Client: The target is the tripartite tricarboxylate transporter substrate binding protein BugD, from Rhodospirillales.

Its sequence: MIARRATLGLPLLLATPALAQGTFPTRPISLLIPFAAGGPTDMIGRLLAEGMSKELGQPVAAENVTGAGGTIAAARVAQARPDGYTLLLHHIGLASAATLYRRLPFDIQRGLAPLGVVSQTGMTLVARPDFPAADAAAYLAQIRQRGDELNLGHSGLGGSNQLCALLLQHAAGKSVTNVVFRGSAPAMTELMAGRLDITCDQATVTAPFLRDNRIRGYAVTTPQRVPGLELPTTAELGIPLTMSAWHGLYAAGGTPPEVQQRLARAIRAALHEERLKTRFAETFTTVATDSEADPAHHAAFLASEIERLRPLILAAGQFAD

The starting minibinder: MTAEERRLRAELERLRRKMERLAERMAELQANMESPEDRAELDRTIAESAEAYRRTLRIQRQL

Co-folded model of the target and the binder:
Amino acid sequence: MIARRATLGLPLLLATPALAQGTFPTRPISLLIPFAAGGPTDMIGRLLAEGMSKELGQPVAAENVTGAGGTIAAARVAQARPDGYTLLLHHIGLASAATLYRRLPFDIQRGLAPLGVVSQTGMTLVARPDFPAADAAAYLAQIRQRGDELNLGHSGLGGSNQLCALLLQHAAGKSVTNVVFRGSAPAMTELMAGRLDITCDQATVTAPFLRDNRIRGYAVTTPQRVPGLELPTTAELGIPLTMSAWHGLYAAGGTPPEVQQRLARAIRAALHEERLKTRFAETFTTVATDSEADPAHHAAFLASEIERLRPLILAAGQFAD
Amino acid sequence: MTAEERRLRAELERLRRKMERLAERMAELQANMESPEDRAELDRTIAESAEAYRRTLRIQRQL
Repeated sequence: MIARRATLGLPLLLATPALAQGTFPTRPISLLIPFAAGGPTDMIGRLLAEGMSKELGQPVAAENVTGAGGTIAAARVAQARPDGYTLLLHHIGLASAATLYRRLPFDIQRGLAPLGVVSQTGMTLVARPDFPAADAAAYLAQIRQRGDELNLGHSGLGGSNQLCALLLQHAAGKSVTNVVFRGSAPAMTELMAGRLDITCDQATVTAPFLRDNRIRGYAVTTPQRVPGLELPTTAELGIPLTMSAWHGLYAAGGTPPEVQQRLARAIRAALHEERLKTRFAETFTTVATDSEADPAHHAAFLASEIERLRPLILAAGQFAD
Repeated sequence: MTAEERRLRAELERLRRKMERLAERMAELQANMESPEDRAELDRTIAESAEAYRRTLRIQRQL
């Protein structure tokens, strides 16, 4: 019968890994965001989800899963099916968690598959408006001289501002009094009010207050100056504190390489969108390059960050568990 | 693990929970700040959190 001549098409349907082109994604993808709605990670995640959804032809749905400095969300992704449908967006706090938590229910490097670095945001060394330091050298001298007479605010273990506070105290060779807040916003309120003396937080958070002279700024912790901020870098000043609140995307460990590459292409497509670029620029967030938004680059970068942070965290002796 | 180590770890957990409660209290005071008495309570809450943090560091150095 003429209808049975279509049988030659059936062997072609059985053939090859090329059929995988129509098998991922075939349903919505979950993107877990380990911090509260309205924060920097949430903003980045929702912009990525929009651009990735357009490129993939399937919804990418952002969900906030908070707690334990992002390790609750990370553990959920690490324990998910390694099929690319459950993703994590996380920042440098994932790298620090490898040392901050002596016991994690998953292995960060084996349990998660890096898909690409997506952004970088510098940290800023800032102080209350009337802080008696004219420059970064005087800022460090205040820390060394006054020690625990100074109040430093941050959001506790797992926050980027807590990690920066740890690195700052290490660079100064002197501990100050730390005060734990529910996040950057409450800490910034008390910095402006003068109940806190100093903090180290993302340029995304601090830049509006720096522009209005409601706080004082001394340095940015990136190797290069941040366009739109009138701050020297810690590198220029010889301060041994280099840090970025970088963000990357992850799938479950064991996700097939072709699925990882499909997701990486969707990430890069999202990062090229003008809306994302504009929003990142407005928030002092650097868009990752195509070479950074790559699984192999991200894996090497994550490993390098874990190794860099380990001795610093161990020297500080601060652990989450 | 020794009995002393177990006791110190239990104290660390208590201090962690205390600092979480104090951080929540600070947020409540900030949202509802209207009087000098509210400002004074915020000052005390910050000081109490700072002391809990210093005690945490002392205990961690023993472990």

Consultant: The structures are computer models, and every effect on binding is predicted from them rather than measured.

Client: What does E24Q, in the binder's first helix, do?

Consultant: Predicted affinity falls. The binder's Glu24 forms a salt bridge with the target's Arg182. Glutamine has a similar length and still makes a hydrogen bond to that arginine, but it is neutral, so the lost charge attraction is the likely cost. The parent sequence, meaning the best design so far, keeps Glu24.

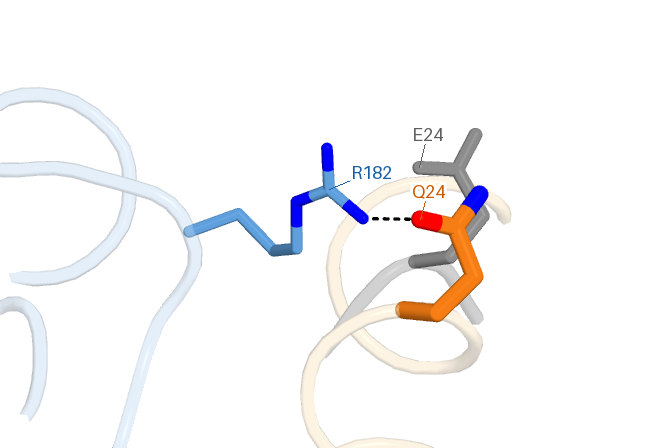
E24Q beside the target's Arg182, with the old side chain in gray, the new one in orange and the target residue in blue. In every panel, a dashed line is a polar contact in that particular model; some don't hold up in repeat predictions, and the text doesn't count them.

Client: And E51A, in the second helix?

Consultant: Predicted affinity holds about level. Neither glutamate nor alanine makes a lasting contact with the target from this position, which probably explains the indifference. The replacement is not kept.

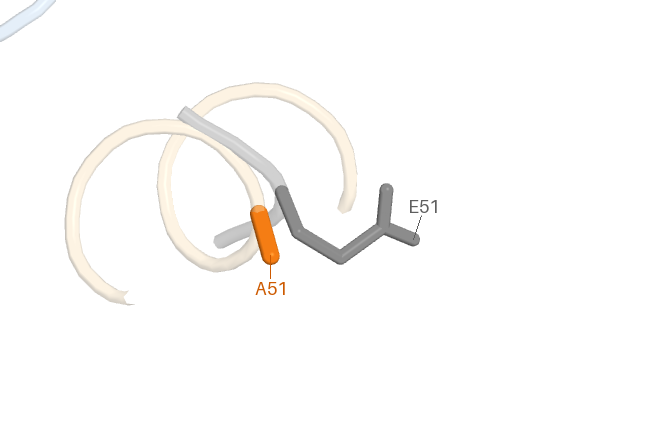
E51A, with no target residue near enough to be drawn.

Client: How does R54Q fare, a turn further along?

Consultant: Predicted affinity falls sharply. The binder's Arg54 makes a hydrogen bond to the target's Thr177, whereas the glutamine mutant cannot be placed reliably on the target. Arginine's reach or charge may matter, but there are no trustworthy new contacts to compare. Arg54 stays.

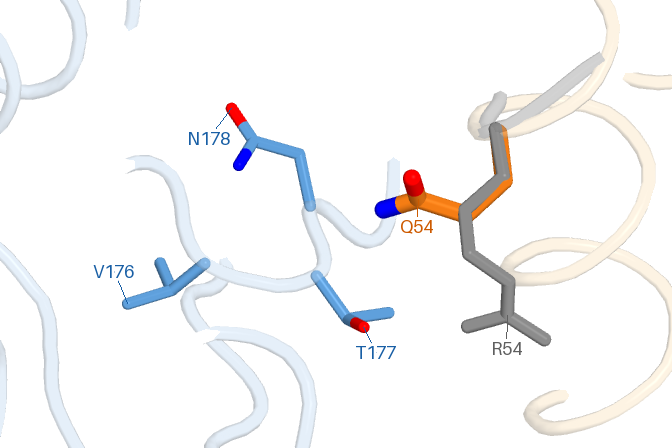
R54Q laid onto the parent's pose, near the target's Val176, Thr177 and Asn178.

Client: What about M19I, in the first helix?

Consultant: Predicted affinity rises. The binder's Met19 only grazes the target's Val180, while isoleucine packs against it. A branched, less flexible hydrophobic side chain plausibly makes a snugger partner for valine. The binder's Arg16 also gains hydrogen bonds to the backbone of the target's Phe319 and Ala320, and rests against the latter. M19I enters the parent sequence.

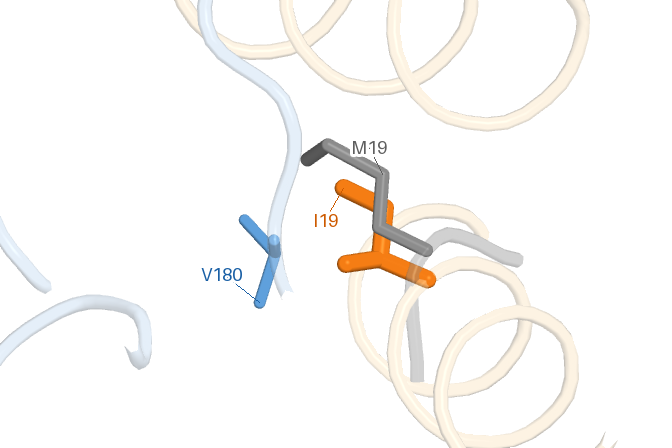
M19I next to the target's Val180.

Client: What happens with I46F, in the second helix?

Consultant: This brings a rise in predicted affinity. The binder's Ile46 lies against the target's Val179 and Arg195. Phenylalanine keeps those partners and also reaches Asn151, Phe181 and Leu196, suggesting that its broad ring fills this largely hydrophobic patch more fully.

Other contacts adjust too. For example, the binder's Ala23, Tyr53 and Arg54 gain packing against the target's Val180, Thr177 and Asp148, respectively, while the binder's Met26 leaves Val179. I46F is carried forward.

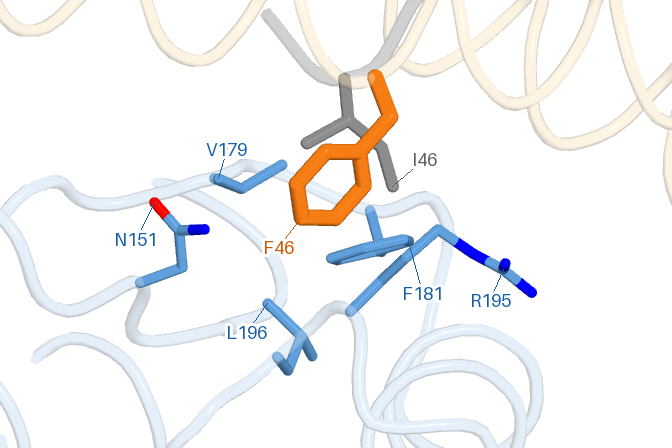
I46F among the target's Asn151, Val179, Phe181, Arg195 and Leu196.

Client: How about Q60R, near the binder's C-terminus?

Consultant: There is little change in predicted affinity. The binder shifts on the target, but arginine leans on the target's Gln318 as glutamine does, and its added charge finds no evident partner. The parent sequence retains Gln60.

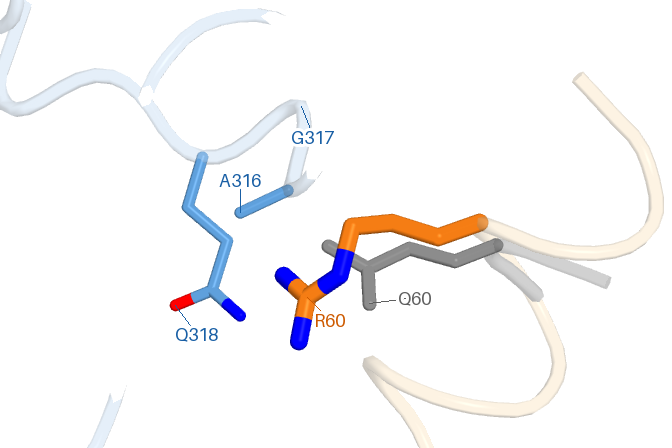
Q60R with the target's Ala316, Gly317 and Gln318.

Client: What comes of E20A, in the first helix?

Consultant: Predicted affinity stays much the same. The binder's Glu20 only brushes the target's Arg182 in this parent, so alanine gives up little in losing touch. Elsewhere, the binder's Arg16 gains contacts with the target's Gly317 and Gln318, while the binder's Tyr53 loses its hydrogen bond to Gln318. Glu20 remains.

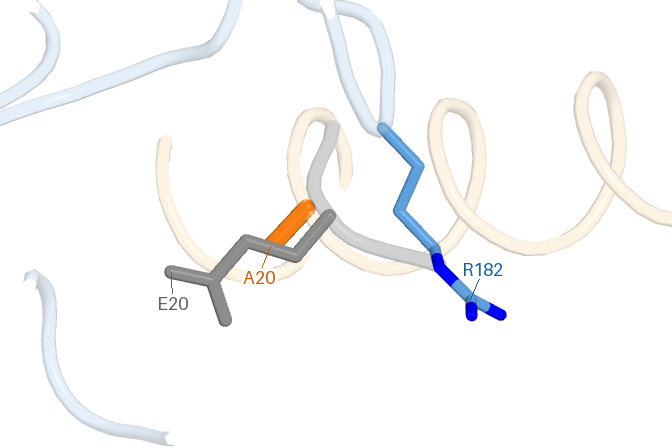
E20A near the target's Arg182.

Client: And Q30Y, further along that helix?

Consultant: Predicted affinity is essentially unchanged. The binder's Gln30 sits against the target's Pro186 and forms hydrogen bonds with its backbone and with Glu190. Tyrosine maintains none of this, and the bond from the binder's Tyr53 to the target's Gln318 also goes. These polar contacts apparently contribute little, perhaps because water can take their place. The mutant is set aside.

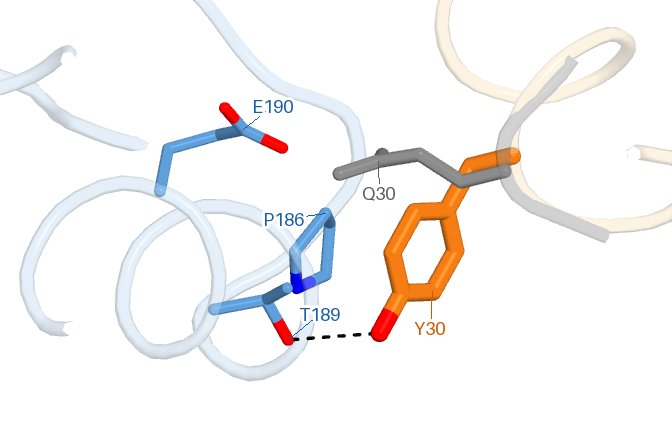
Q30Y with the target's Pro186, Thr189 and Glu190.

Client: What does D43A do in the second helix?

Consultant: It leaves predicted affinity about where it is. The binder's Asp43 has a salt bridge with the target's Arg195, which alanine scarcely reaches, and the binder's Leu57 also loses contact with the target's Ser175. The contacts don't explain why this costs so little, though a salt bridge can be worth little more than the hydration it displaces. Asp43 is retained.

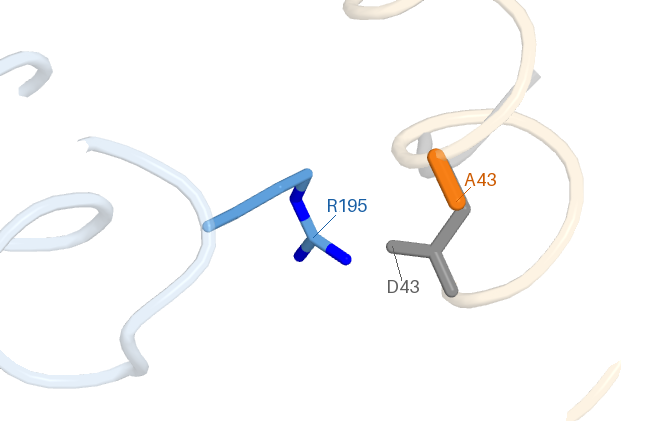
D43A beside the target's Arg195.

Client: What about R39G, a turn earlier?

Consultant: Predicted affinity falls steeply. The binder's Arg39 lies close to the target's Arg195, so removing it might seem to relieve repulsion. Yet glycine makes no stable contact, and the binder adopts a different pose. The contacts don't account for the loss; one possibility is that flexible glycine destabilizes the helix. The parent sequence keeps Arg39.

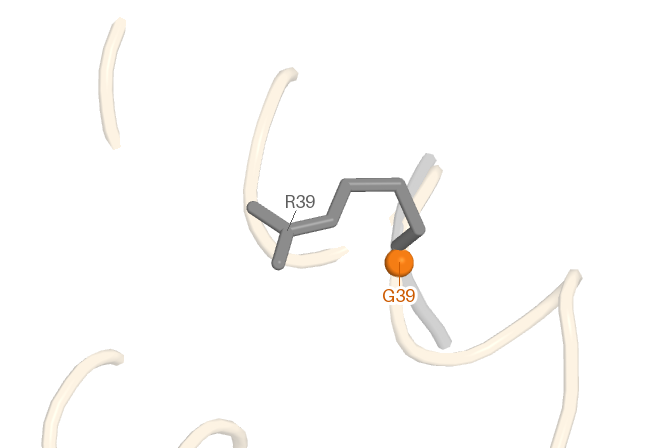
R39G, with the parent binder laid onto the mutant's pose and no target residue within drawing range.

Client: How does the Y53L mutant do?

Consultant: It shows a large fall in predicted affinity. Tyr53, in the binder's second helix, lies across the target's Thr177 and Asn178 and makes a hydrogen bond to Gln318. With leucine, no dependable binding arrangement emerges. Since that hydrogen bond disappears in other mutants at little cost, the flat aromatic surface is probably the greater loss. Tyr53 stays.

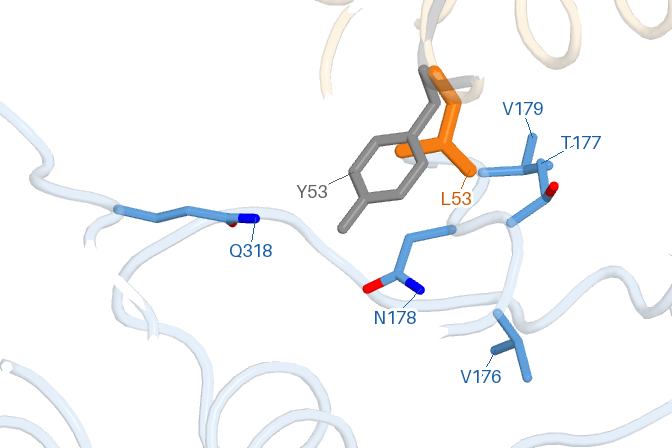
Y53L laid onto the parent's pose, with the target's Val176, Thr177, Asn178, Val179 and Gln318.

Client: And R54E?

Consultant: Predicted affinity falls a long way. In the current parent, the binder's Arg54 rests against the target's Asp148 and Thr177. Glutamate would bring a negative charge near that aspartate, which may disfavor the arrangement. The mutant docks differently, and even there Glu54 lies near another acid, the target's Glu190. The replacement is dropped.

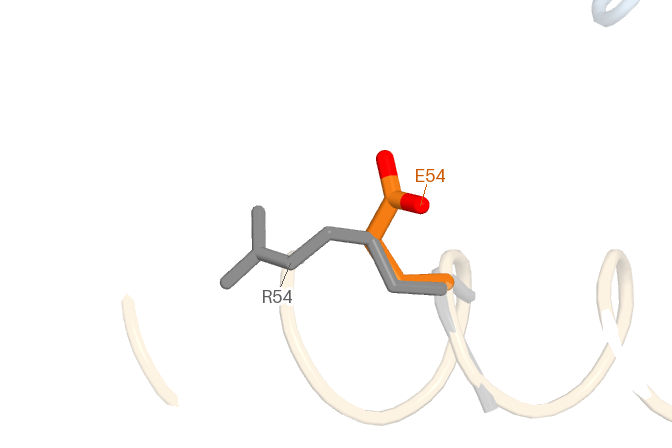
R54E, with the parent binder laid onto the mutant's pose and no target residue close enough to show.

Client: What happens when R16Y, E24D and L42Y are made together?

Consultant: Predicted affinity rises. In the binder's first helix, Arg16 by now only skims the target's Phe319 and Ala320. Tyr16 lies along the target's Ala316, Gly317 and Gln318, with a hydrogen bond to the Ala316 backbone; such small residues plausibly let a ring approach the main chain. The binder's Asp24 preserves the salt bridge to the target's Arg182. In the second helix, Leu42 hardly meets the target's Glu190, whereas Tyr42 packs against it and adds a hydrogen bond that leucine cannot offer.

The binder's Leu12 also gains packing with the target's Gly317, its Glu13 a salt bridge with Arg102, and its Gln60 a hydrogen bond to the Ala316 backbone. Some contacts with the target's Phe181 and Pro186 are lost. All three replacements join the parent sequence, and none can be credited alone.

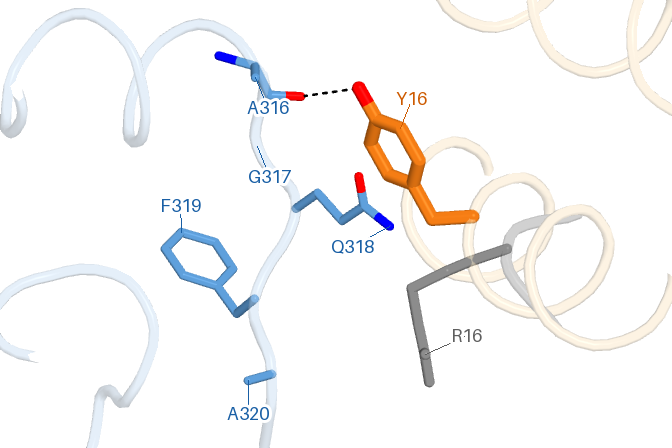
R16Y alongside the target's Ala316, Gly317, Gln318, Phe319 and Ala320.

Client: What does R54G do on that parent?

Consultant: Here predicted affinity falls. Glycine has no side chain to replace arginine's packing against the target's Asp148 and Thr177, and it may loosen the helix. The pose shifts, and the first helix trades contacts, losing among others the salt bridge from the binder's Glu13 to the target's Arg102. Arg54 is kept.

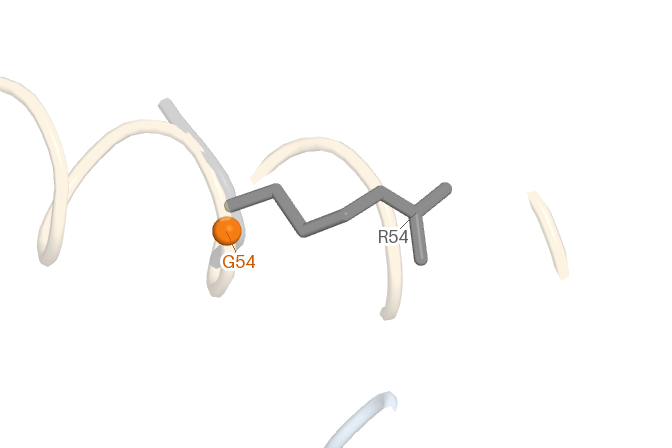
R54G, with the parent binder laid onto the mutant's pose and no target residue near enough to appear.

Client: And R54L?

Consultant: The fall in predicted affinity is large. The binder takes a different pose, with leucine against the target's Pro240 instead of Asp148 and Thr177. Leucine favors helices, so helix stability alone is unlikely to explain this position. With glutamine, glutamate and glycine also faring worse, the inference is that the site prefers a long, positively charged side chain. The parent sequence stands.

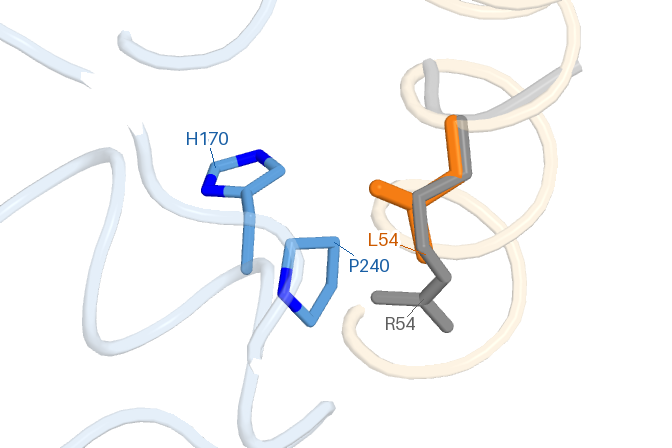
R54L, with the parent binder laid onto the mutant's pose, near the target's His170 and Pro240.

Client: How does Y53W turn out?

Consultant: Predicted affinity hardly moves. Tryptophan covers the target's Thr177 and Asn178 as tyrosine does, consistent with a preference for an aromatic ring. The binder's Phe46 gains contact with the target's Glu190, while its Leu12 loses the target's Gly317. With no clear advantage to the larger ring, Tyr53 remains.

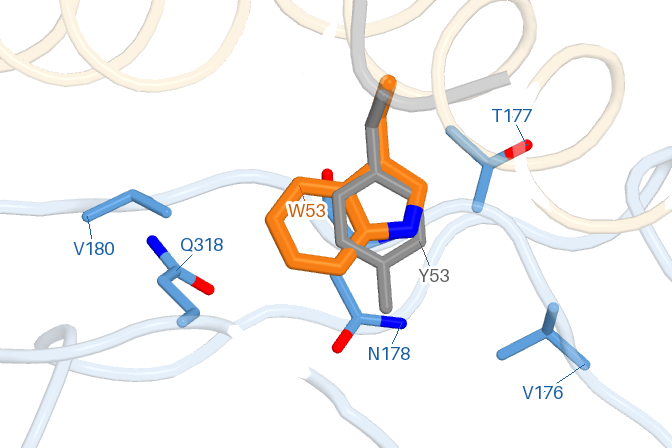
Y53W with the target's Val176, Thr177, Asn178, Val180 and Gln318.

Client: What about L12I, A23L and Q30V together, all in the first helix?

Consultant: Predicted affinity falls heavily. In the parent, the binder's Leu12 meets the target's Gly317, Ala23 sits against Val180, and Gln30 just reaches Pro186. The mutant moves to another surface: Ile12 has no regular partner, Leu23 meets the target's Ala75, Arg76 and Gln79, and Val30 meets Ile72. Leucine may be too bulky for alanine's place, but the replacements cannot be judged separately. None is kept.

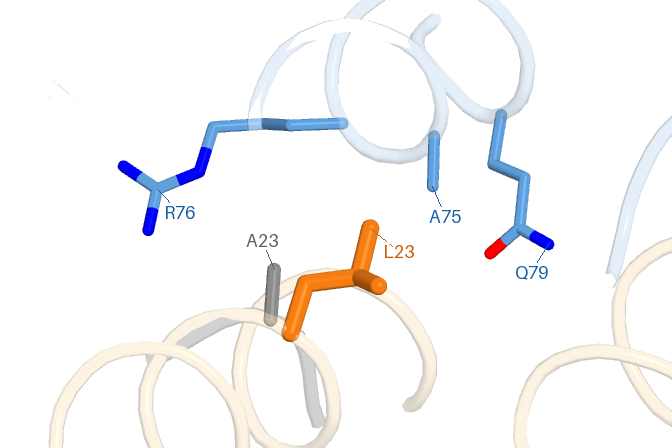
A23L, with the parent binder laid onto the mutant's pose, near the target's Ala75, Arg76 and Gln79.

Client: Which design is best overall?

Consultant: The one carrying R16Y, M19I, E24D, L42Y and I46F. Its predicted affinity is far above that of the start, and its interface is modelled with confidence.

Its sequence: MTAEERRLRAELERLYRKIERLADRMAELQANMESPEDRAEYDRTFAESAEAYRRTLRIQRQL

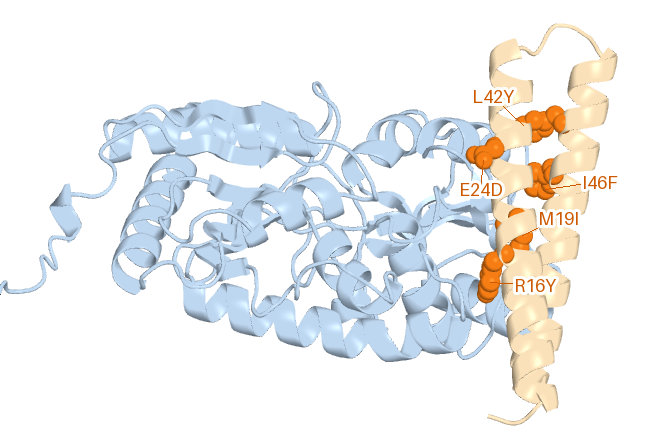
The whole final complex, with the target in pale blue, the binder in pale orange and the side chains that differ from the start as orange spheres.

Client: So what does this target want from a binder?

Consultant: The predictions favor hydrophobic and aromatic packing along the target's strand from Thr177 to Phe181. That means isoleucine at binder position 19 against Val180, phenylalanine at 46 against Val179, Phe181 and nearby Arg195 and Leu196, and tyrosine or tryptophan at 53 over Thr177 and Asn178.

Around that core, they favor arginine at binder position 54, beside the target's Asp148 and Thr177, and an acidic residue at 24 for the target's Arg182. Tyrosines at 16 and 42, reaching the target's Ala316 and Glu190, are favored as a set with Asp24. Binder positions 20, 30, 43, 51 and 60 each tolerate the single replacement tried.

The predictions argue against neutralizing position 24, removing the ring at 53, replacing Arg54 or putting glycine at 39. Less certainly, they also favor keeping position 23 small.